# Reshaping a nanobody against a glutaredoxin domain

The target is a glutaredoxin domain-containing protein from Gammaproteobacteria.

Target sequence: MSDITIYSRTPCGYCSLAKRLLKDRGLAFHEVDLTTQSNIERELVTRTGQRTVPQIFIGDRFIGGYTELALLIRDGRLTSMLAG

Starting nanobody, numbered sequentially along its chain: QVQLQESGGGLVEAGGSLRLSCLGSGLTISDYRMGWFRQAPGKEREFVASIGWIGGRTNYADSVKGRFTISRDNAKNTVYLQMSSLKPEDTAVYYCAGGRGLDWSVWGQGTQVTVSS

Co-folded model of the target and the binder:
């Protein structure tokens, strides 16, 4: 099973929504809190090109943010991605 | 073997427009986050724009926001960068790239864009 990682900040409405989507489905995730980690955030933005949070990974694969996670769930694709 | 092939570069006057294309000749771009980077002489390569593989979310460097538009056509296996209101500062070699994770693992050869004043 691939791990889910969420890079987040506080406060962040979409970060909370993304975490809720996963919790409601019983899915564990690792959270990296960027609120006081400006160097990590800067590197992440440089590498992904996305300036906003959340930034979500399944395994080492970059999904995007809340909207992309929601699309995976609506399309029934999340389970197959987690299986690898 | 080349997996990404850029085209559309050239010489253009300031204020002009140019459209770059990136053909996925050795990979299926619908599986990849795609992006454009550029490198001017004596400078480090910098991010220009990206487009996601789920839902097509776009991101832009501040220096090009409002002037450049990235798009993709998965049926043609091609990514585009529409550049408008070009400035001499946009002069660079433009690279198409693809990635699945934090890293951009696949790169094209680059296409030169030169903006004259």
């Amino acid at each position: 099973m691939s791990d889910i990682t969420i890079y987040s900040r506080t406060p962040c409405g979409y970060c909370s929504l993304a975490k809720r989507l996963l919790k409601d489905r019983g899915l564990a995730f690792h959270e990296v809190d960027l609120t006081t980690q400006s160097n990590i955030e800067r590197e992440l933005v440089t590498r992904t090109g996305q300036r906003t949070v959340p930034q979500i990974f399944i395994g080492d694969r970059f999904i995007g943010g809340y909207t992309e996670l929601a699309l995976l769930i609506r399309d029934g694709r999340l389970t197959s991605m987690l299986a690898g | 073997q080349v997996q990404l092939q850029e085209s559309g570069g050239g010489l253009v006057e300031a204020g002009g427009s140019l459209r770059l294309s990136c053909l996925g000749s050795g990979l299926t771009i619908s599986d990849y986050r795609m992006g454009w980077f550029r490198q001017a002489p004596g400078k480090e390569r910098e991010f220009v724009a990206s487009i996601g593989w789920i839902g097509g979310r776009t991101n832009y460097a501040d220096s090009v926001k409002g002037r450049f538009t990235i798009s993709r056509d998965n049926a043609k296996n091609t990514v585009y960068l529409q550049m408008s209101s070009l400035k001499p500062e946009d002069t660079a070699v433009y690279y198409c790239a693809g990635g699945r994770g934090l890293d951009w693992s696949v790169w094209g050869q680059g296409t030169q864009v030169t903006v004259s004043s």

Every structure and outcome here is computed, and none rests on a binding measurement.

## 1. R57H and N59S

In the binder's CDR2, R57 forms a salt bridge with target E68 and touches Q50, while N59 rests against target G49 and Q50. Can shorter polar residues serve?

Result: Predicted binding is greatly reduced, and the starting design remains the incumbent, the best so far. No reliable pose emerges, possibly because histidine lacks arginine's reach and steady charge.

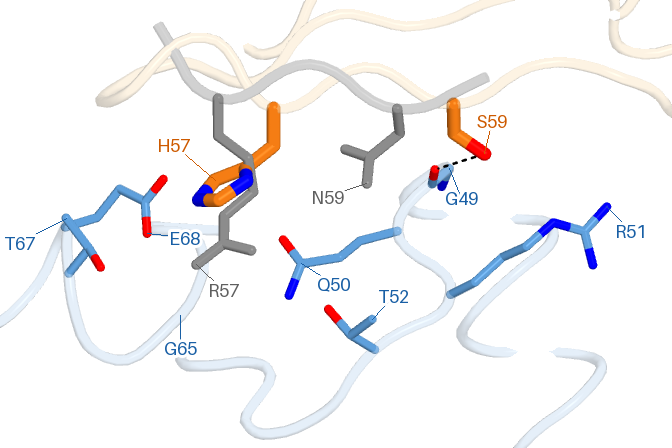
R57H and N59S near target G49, Q50 and E68, with old side chains gray, new ones orange and target residues blue. Only one of the repeated predictions is pictured each time, with dashes for its possible hydrogen bonds; the discussion ignores those that don't recur across predictions.

## 2. R57Y

What if only the arginine that pairs with target E68 changes, this time to tyrosine?

Result: The mutant is far inferior by the score and cannot be placed confidently. Losing the salt bridge is the likely cause.

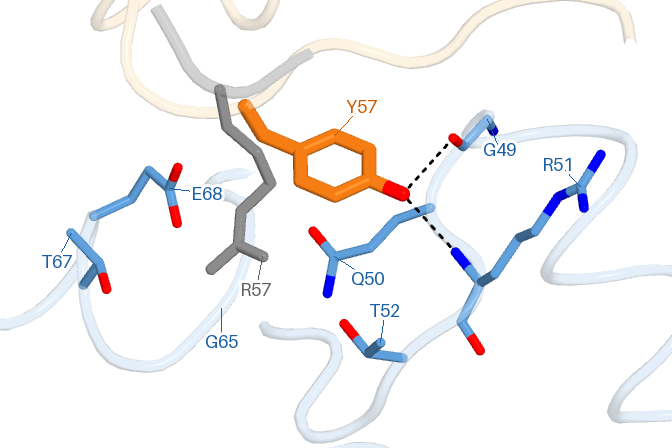
R57Y near target Q50 and E68.

## 3. R57H and N59D

Histidine again replaces the partner of target E68. How does it fare with an aspartate beside target G49 and Q50?

Result: It underperforms badly in silico, with no dependable pose. All three mutants so far remove R57, which points to that shared loss.

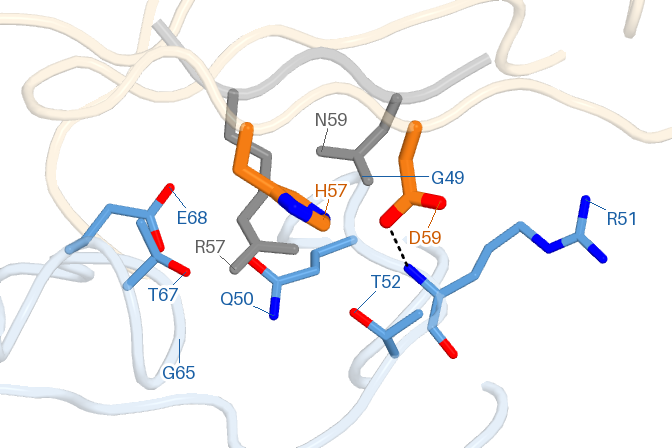
R57H and N59D near target G49, Q50 and E68.

## 4. R33K

CDR1's R33 hydrogen-bonds to the backbone of target R47 and T48 and leans on F62. Can lysine stand in?

Result: Predicted binding is essentially unchanged, so the incumbent stays. Lysine keeps only the bond to R47, while binder N59 gains one to target G49's backbone. Arginine's extra contacts appear dispensable.

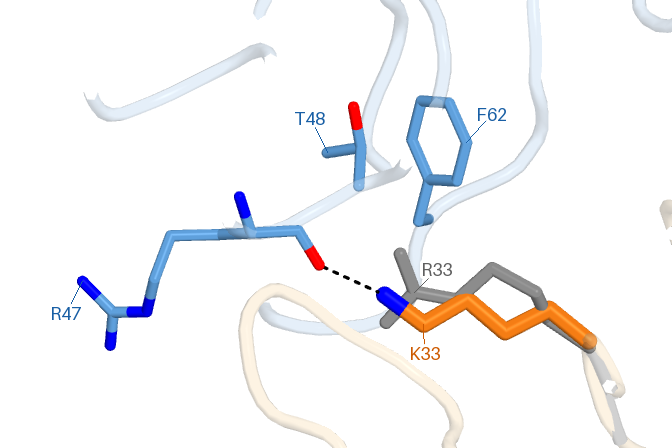
R33K near target R47, T48 and F62.

## 5. R33K, I54V and G55I

The same lysine comes with two CDR2 replacements. I54 sits against target I63, E68, L71 and L72, while G55 only grazes L71. What does redistributing this bulk do?

Result: The mutant is predicted to bind better and becomes the incumbent, carrying all three replacements forward. V54 gives up L71, but I55 adds packing against target T67 and E68. Since R33K alone is neutral, the CDR2 pair probably helps by covering more of that helix.

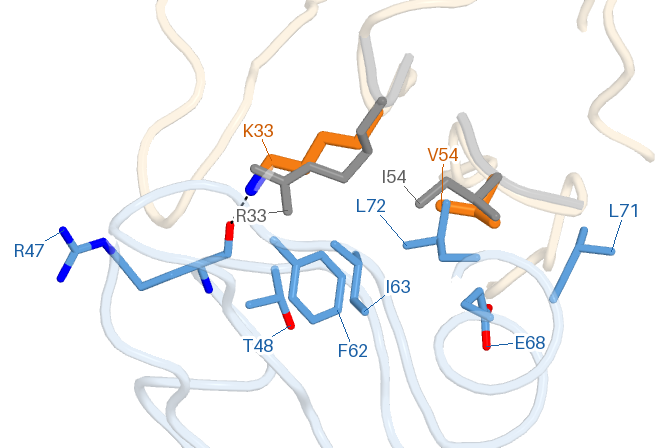
I54V and R33K near target R47, T48, I63, E68, L71 and L72.

## 6. D31E, N59L and G101E

Binder D31 makes a backbone bond to target R61, N59 now bonds to the backbone of target G49 and R51, and CDR3's G101 skims the surface around target D60. Is there room for two glutamates and a leucine?

Result: Predicted binding is sharply reduced. E31 keeps its bond, but L59 loses both, E101 presses against the like-charged D60, and binder D62 loses its salt bridge to target R51. Repulsion and lost polar contacts may both contribute.

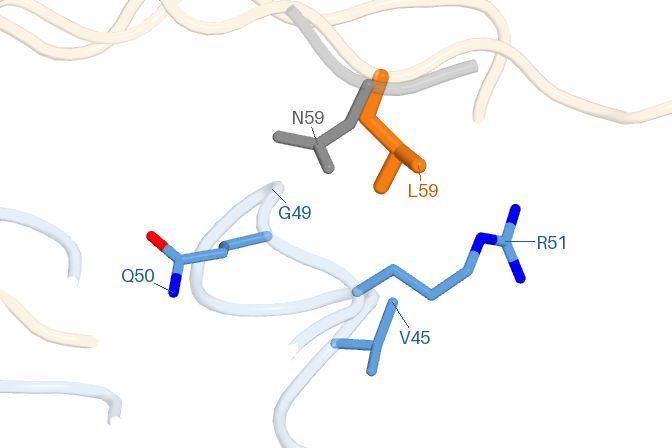
N59L near target G49, Q50 and R51.

## 7. D31N, S50K and R100P

Binder D31 bonds to target R61, S50 brushes target T48 and G49, and R100 pairs backbone to backbone with target F62. Can all three change together?

Result: The mutant is predicted to bind much worse, and its placement is uncertain. Proline has no backbone NH to donate and lysine may crowd position 50, but neither effect is isolated.

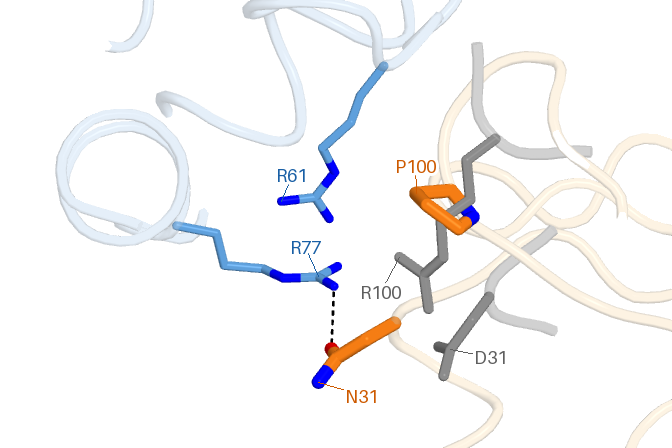
R100P and D31N near target R61 and R77.

## 8. I55V and R100F

Binder I55 covers target T67 and E68, and R100 lies against target R61 despite their like charges. How do valine and phenylalanine compare?

Result: This mutant is inferior by the score. F100 keeps the R61 contact and the backbone bond to F62, but V55 no longer reaches T67. That loss may outweigh any relief from repulsion.

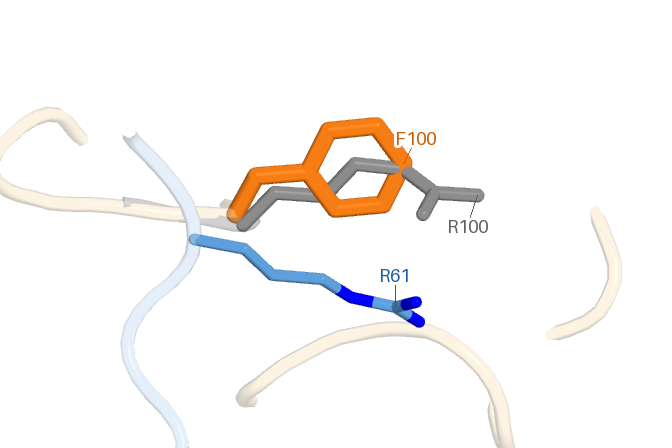
R100F beside target R61.

## 9. G52S and I55G

Binder G52 has no lasting target contact, while I55 touches target T67 and E68. What if the first gains a side chain and the second loses one?

Result: The mutant heavily underperforms in silico and finds no convincing pose. The starting design manages with G55, so serine may be distorting CDR2, or V54 may need its larger neighbour.

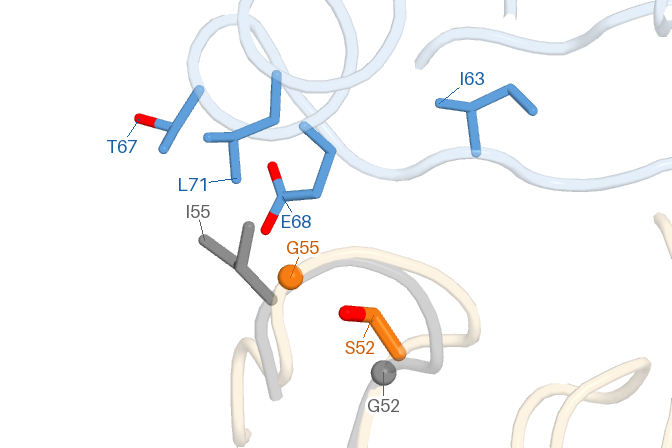
I55G and G52S near target I63, T67, E68 and L71.

## 10. W53D and R100N

CDR2's W53 lies across target R61, I63 and M81 and, like binder R100, bonds to target F62's backbone. Will small polar residues do?

Result: Predicted binding is much reduced, with no trustworthy pose. Stripping a large ring from a partly hydrophobic patch is a plausible cause, though R100N may contribute.

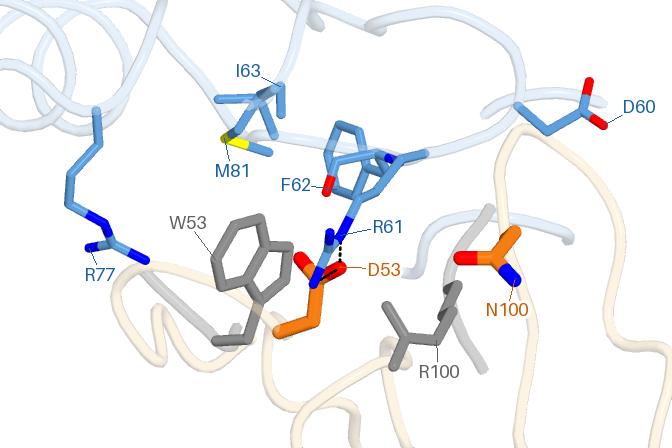
W53D and R100N near target R61, F62, I63 and M81.

## 11. V54I and L102K

Binder V54 contacts target I63, E68 and L72, while CDR3's L102 nestles against target R47 and F57. What follows from restoring isoleucine and introducing lysine?

Result: The mutant is far inferior by the score, and its pose is unresolved. I54 is tolerated in the starting design, so suspicion falls on a positive charge placed beside R47 and a hydrophobic ring.

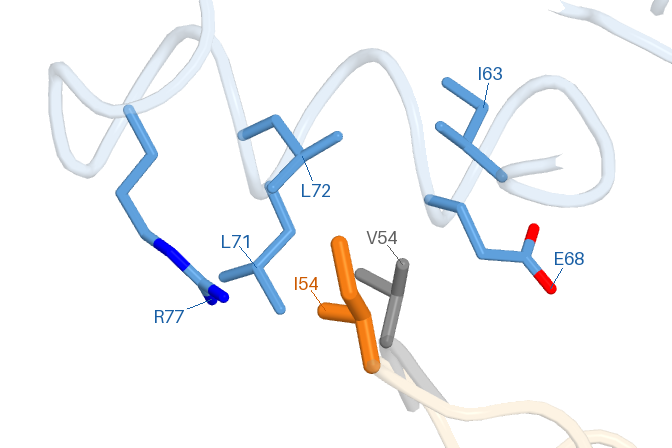
V54I, laid onto the earlier design's pose, near target I63, E68, L71 and L72.

## 12. D31I, R100K and G101N

Binder D31 and R100 make backbone bonds to target R61 and F62 respectively, and G101 lightly touches that region. Does the arrangement accept these replacements?

Result: The mutant is predicted to bind far worse. With no reliable pose, contacts cannot explain why, though CDR3 may need glycine's flexibility at 101.

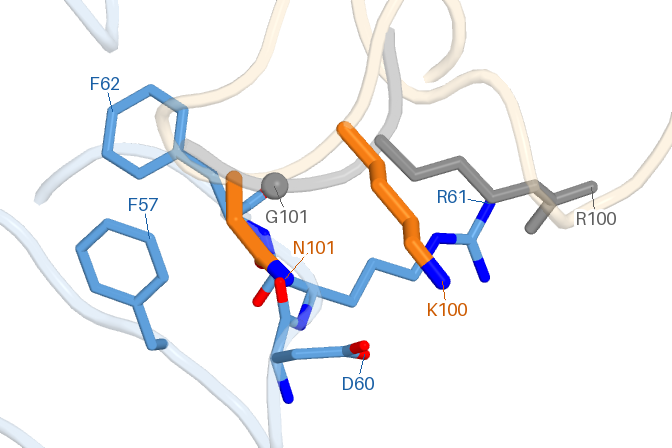
G101N and R100K, laid onto the earlier design's pose, near target F57, D60, R61 and F62.

## 13. K33R

Binder K33 bonds to target R47's backbone. Does returning to arginine matter now?

Result: Predicted binding is about unchanged, and K33 stays. Arginine regains target T48 and F62, while binder L102 loses a backbone bond to target R47. Either cation seems adequate.

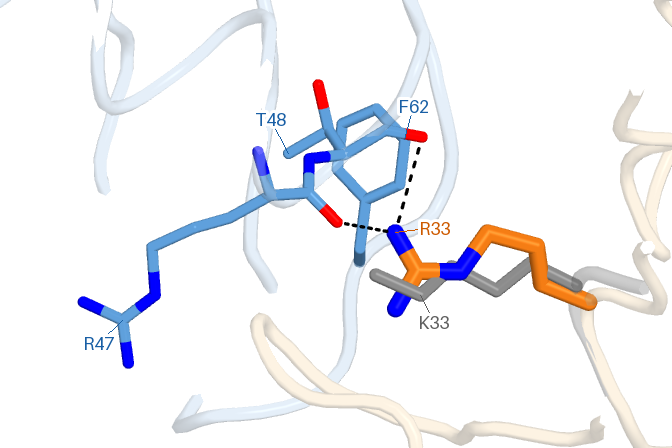
K33R near target R47, T48 and F62.

## 14. L102I

Binder L102 touches target R47 and F57 and makes that backbone bond to R47. Is its isomer equivalent?

Result: The mutant underperforms in silico. Isoleucine touches both residues, but the bond disappears, as does binder R100's packing against target R61. Branching nearer the backbone may shift the loop.

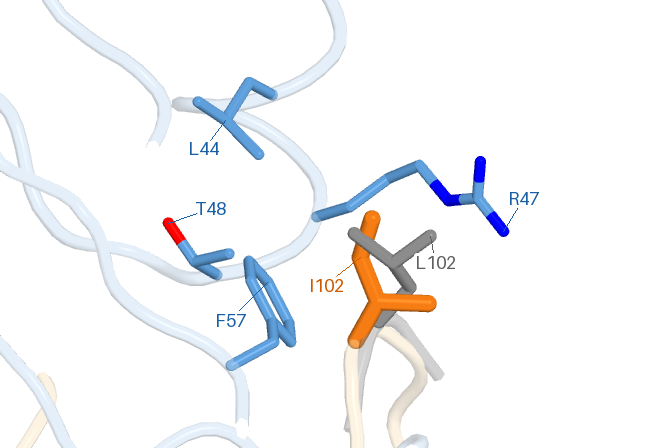
L102I near target L44, R47, T48 and F57.

## 15. R100W

Binder R100 still holds its positive charge beside target R61 while bonding to F62's backbone. What does tryptophan do here?

Result: Predicted binding is improved, and R100W enters the incumbent. W100 keeps the R61 and F62 contacts and adds packing and a hydrogen bond with target D60. The indole probably suits both neighbours, offering a neutral face to the arginine and an NH to the aspartate.

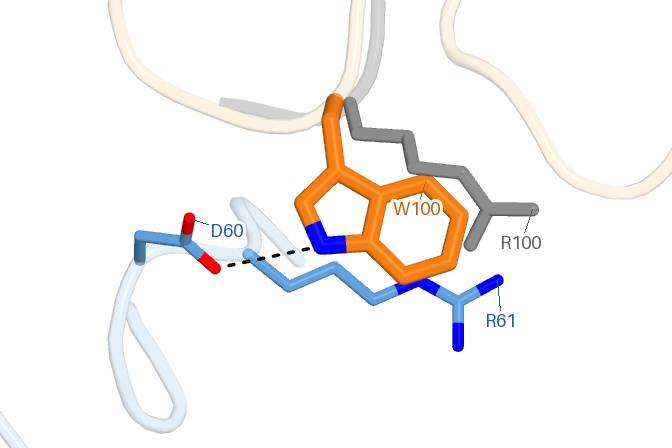
R100W beside target D60 and R61.

## 16. S50G and L102F

Binder S50 scarcely meets target T48 and G49, and L102 lies against target R47 and F57. What comes of shrinking one and enlarging the other?

Result: The mutant is superior by the score, and both replacements join the incumbent. F102 additionally reaches target Y7 and T48, binder F47 meets target V45, and binder D103 gains a backbone bond to target R47. The ring likely fills its site better, though glycine may also allow a closer approach.

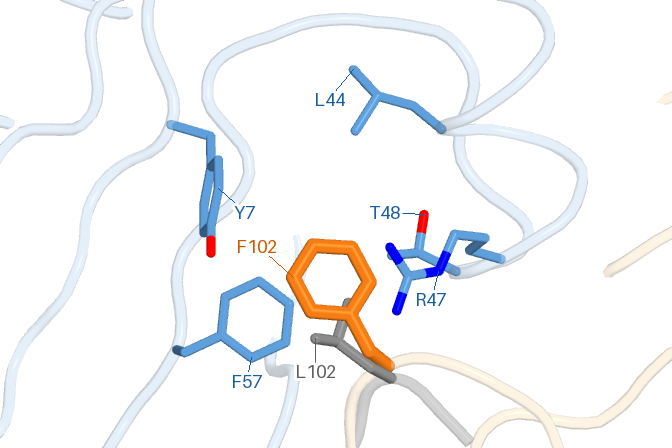
L102F near target Y7, L44, R47, T48 and F57.

## 17. D31G, F102L and D103N

Binder D31 bonds to target R61, F102 fills the site by target Y7 and F57, and D103 forms a salt bridge with target R47. Can the interface spare two charges and a ring?

Result: Predicted binding is severely reduced, and no firm pose remains. Leucine serves in earlier incumbents, so the lost salt bridge or added CDR1 flexibility may compound the lost packing.

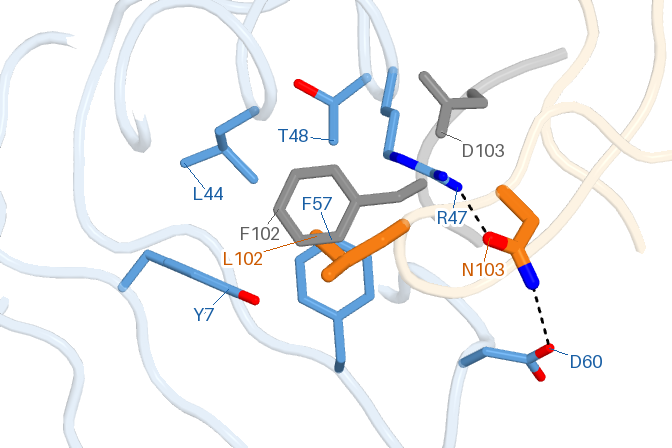
F102L and D103N near target Y7, R47, T48 and F57.

## 18. R57H and W100Y

Binder R57 pairs with target E68, and W100 bonds to target D60. How do histidine and tyrosine fare in this incumbent?

Result: The mutant is predicted to bind much worse. H57 hardly reaches E68, and Y100 keeps target R61 and F62 but loses D60. Both losses probably count, the first echoing the earlier R57 mutants.

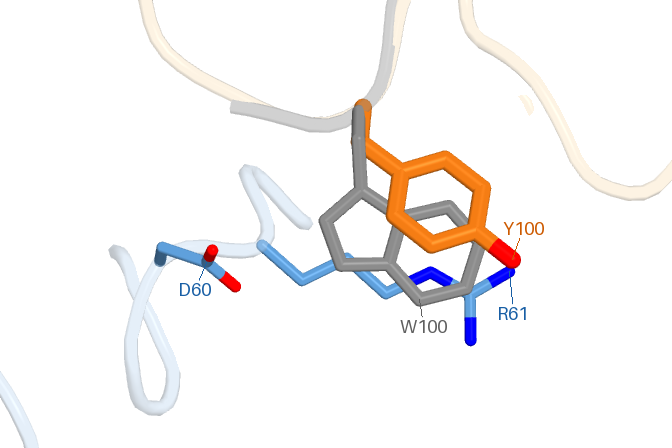
W100Y beside target D60 and R61.

## 19. W53E

Binder W53 spans target R61, I63 and M81. Could a glutamate, opposite in charge to R61, take its place?

Result: The mutant underperforms drastically in silico and has no credible pose. This lone replacement suggests that charge cannot substitute for the indole's packing and hydrogen bond.

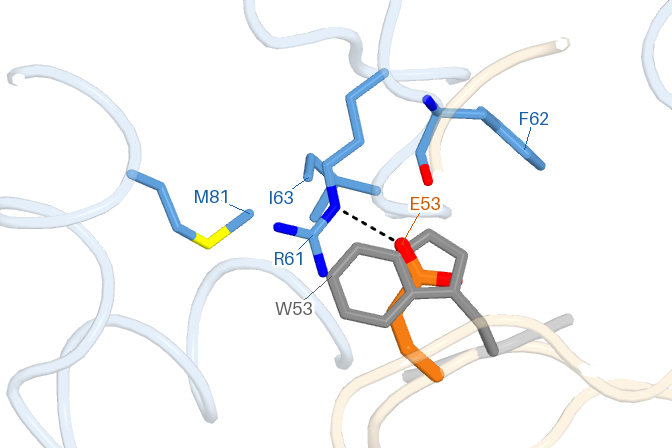
W53E near target R61, F62, I63 and M81.

## What the target wants

The best design overall comes from mutant 16 and carries R33K, S50G, I54V, G55I, R100W and L102F. It is predicted to bind far better than the start, with a confidently modelled interface.

Final sequence: QVQLQESGGGLVEAGGSLRLSCLGSGLTISDYKMGWFRQAPGKEREFVAGIGWVIGRTNYADSVKGRFTISRDNAKNTVYLQMSSLKPEDTAVYYCAGGWGFDWSVWGQGTQVTVSS

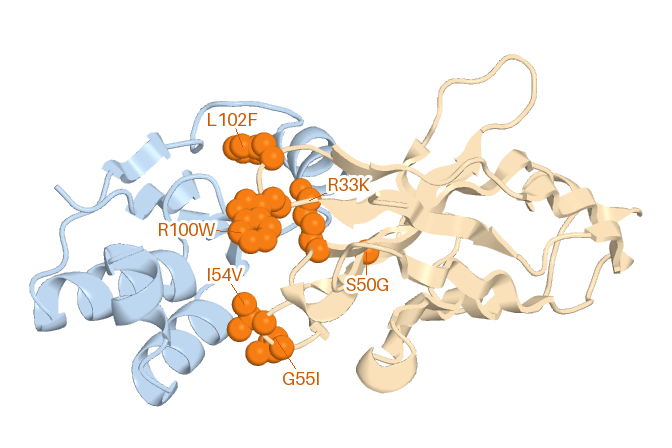
The final complex, with the target pale blue, the binder pale orange and side chains that differ from the start as orange spheres.

The predictions favor three aromatic anchors on the binder: W53 over target R61, I63 and M81, W100 against target D60 and R61, and F102 among target Y7, R47, T48 and F57. Beside the target's E68 helix, they favor branched aliphatic residues at binder positions 54 and 55.

Around this packing, the favored design keeps salt bridges from binder R57 to target E68, binder D103 to target R47 and binder D62 to target R51, with R57 the best supported. Binder N59 and W104 hydrogen-bond to the target's backbone, as does either lysine or arginine at 33.

The predictions argue against replacing R57 with histidine or tyrosine, putting an acid at 53, or using isoleucine at 102. More tentatively, since the evidence comes from combined replacements, they favor keeping binder positions 50, 52 and 101 small and avoiding like charges beside target D60 and R47.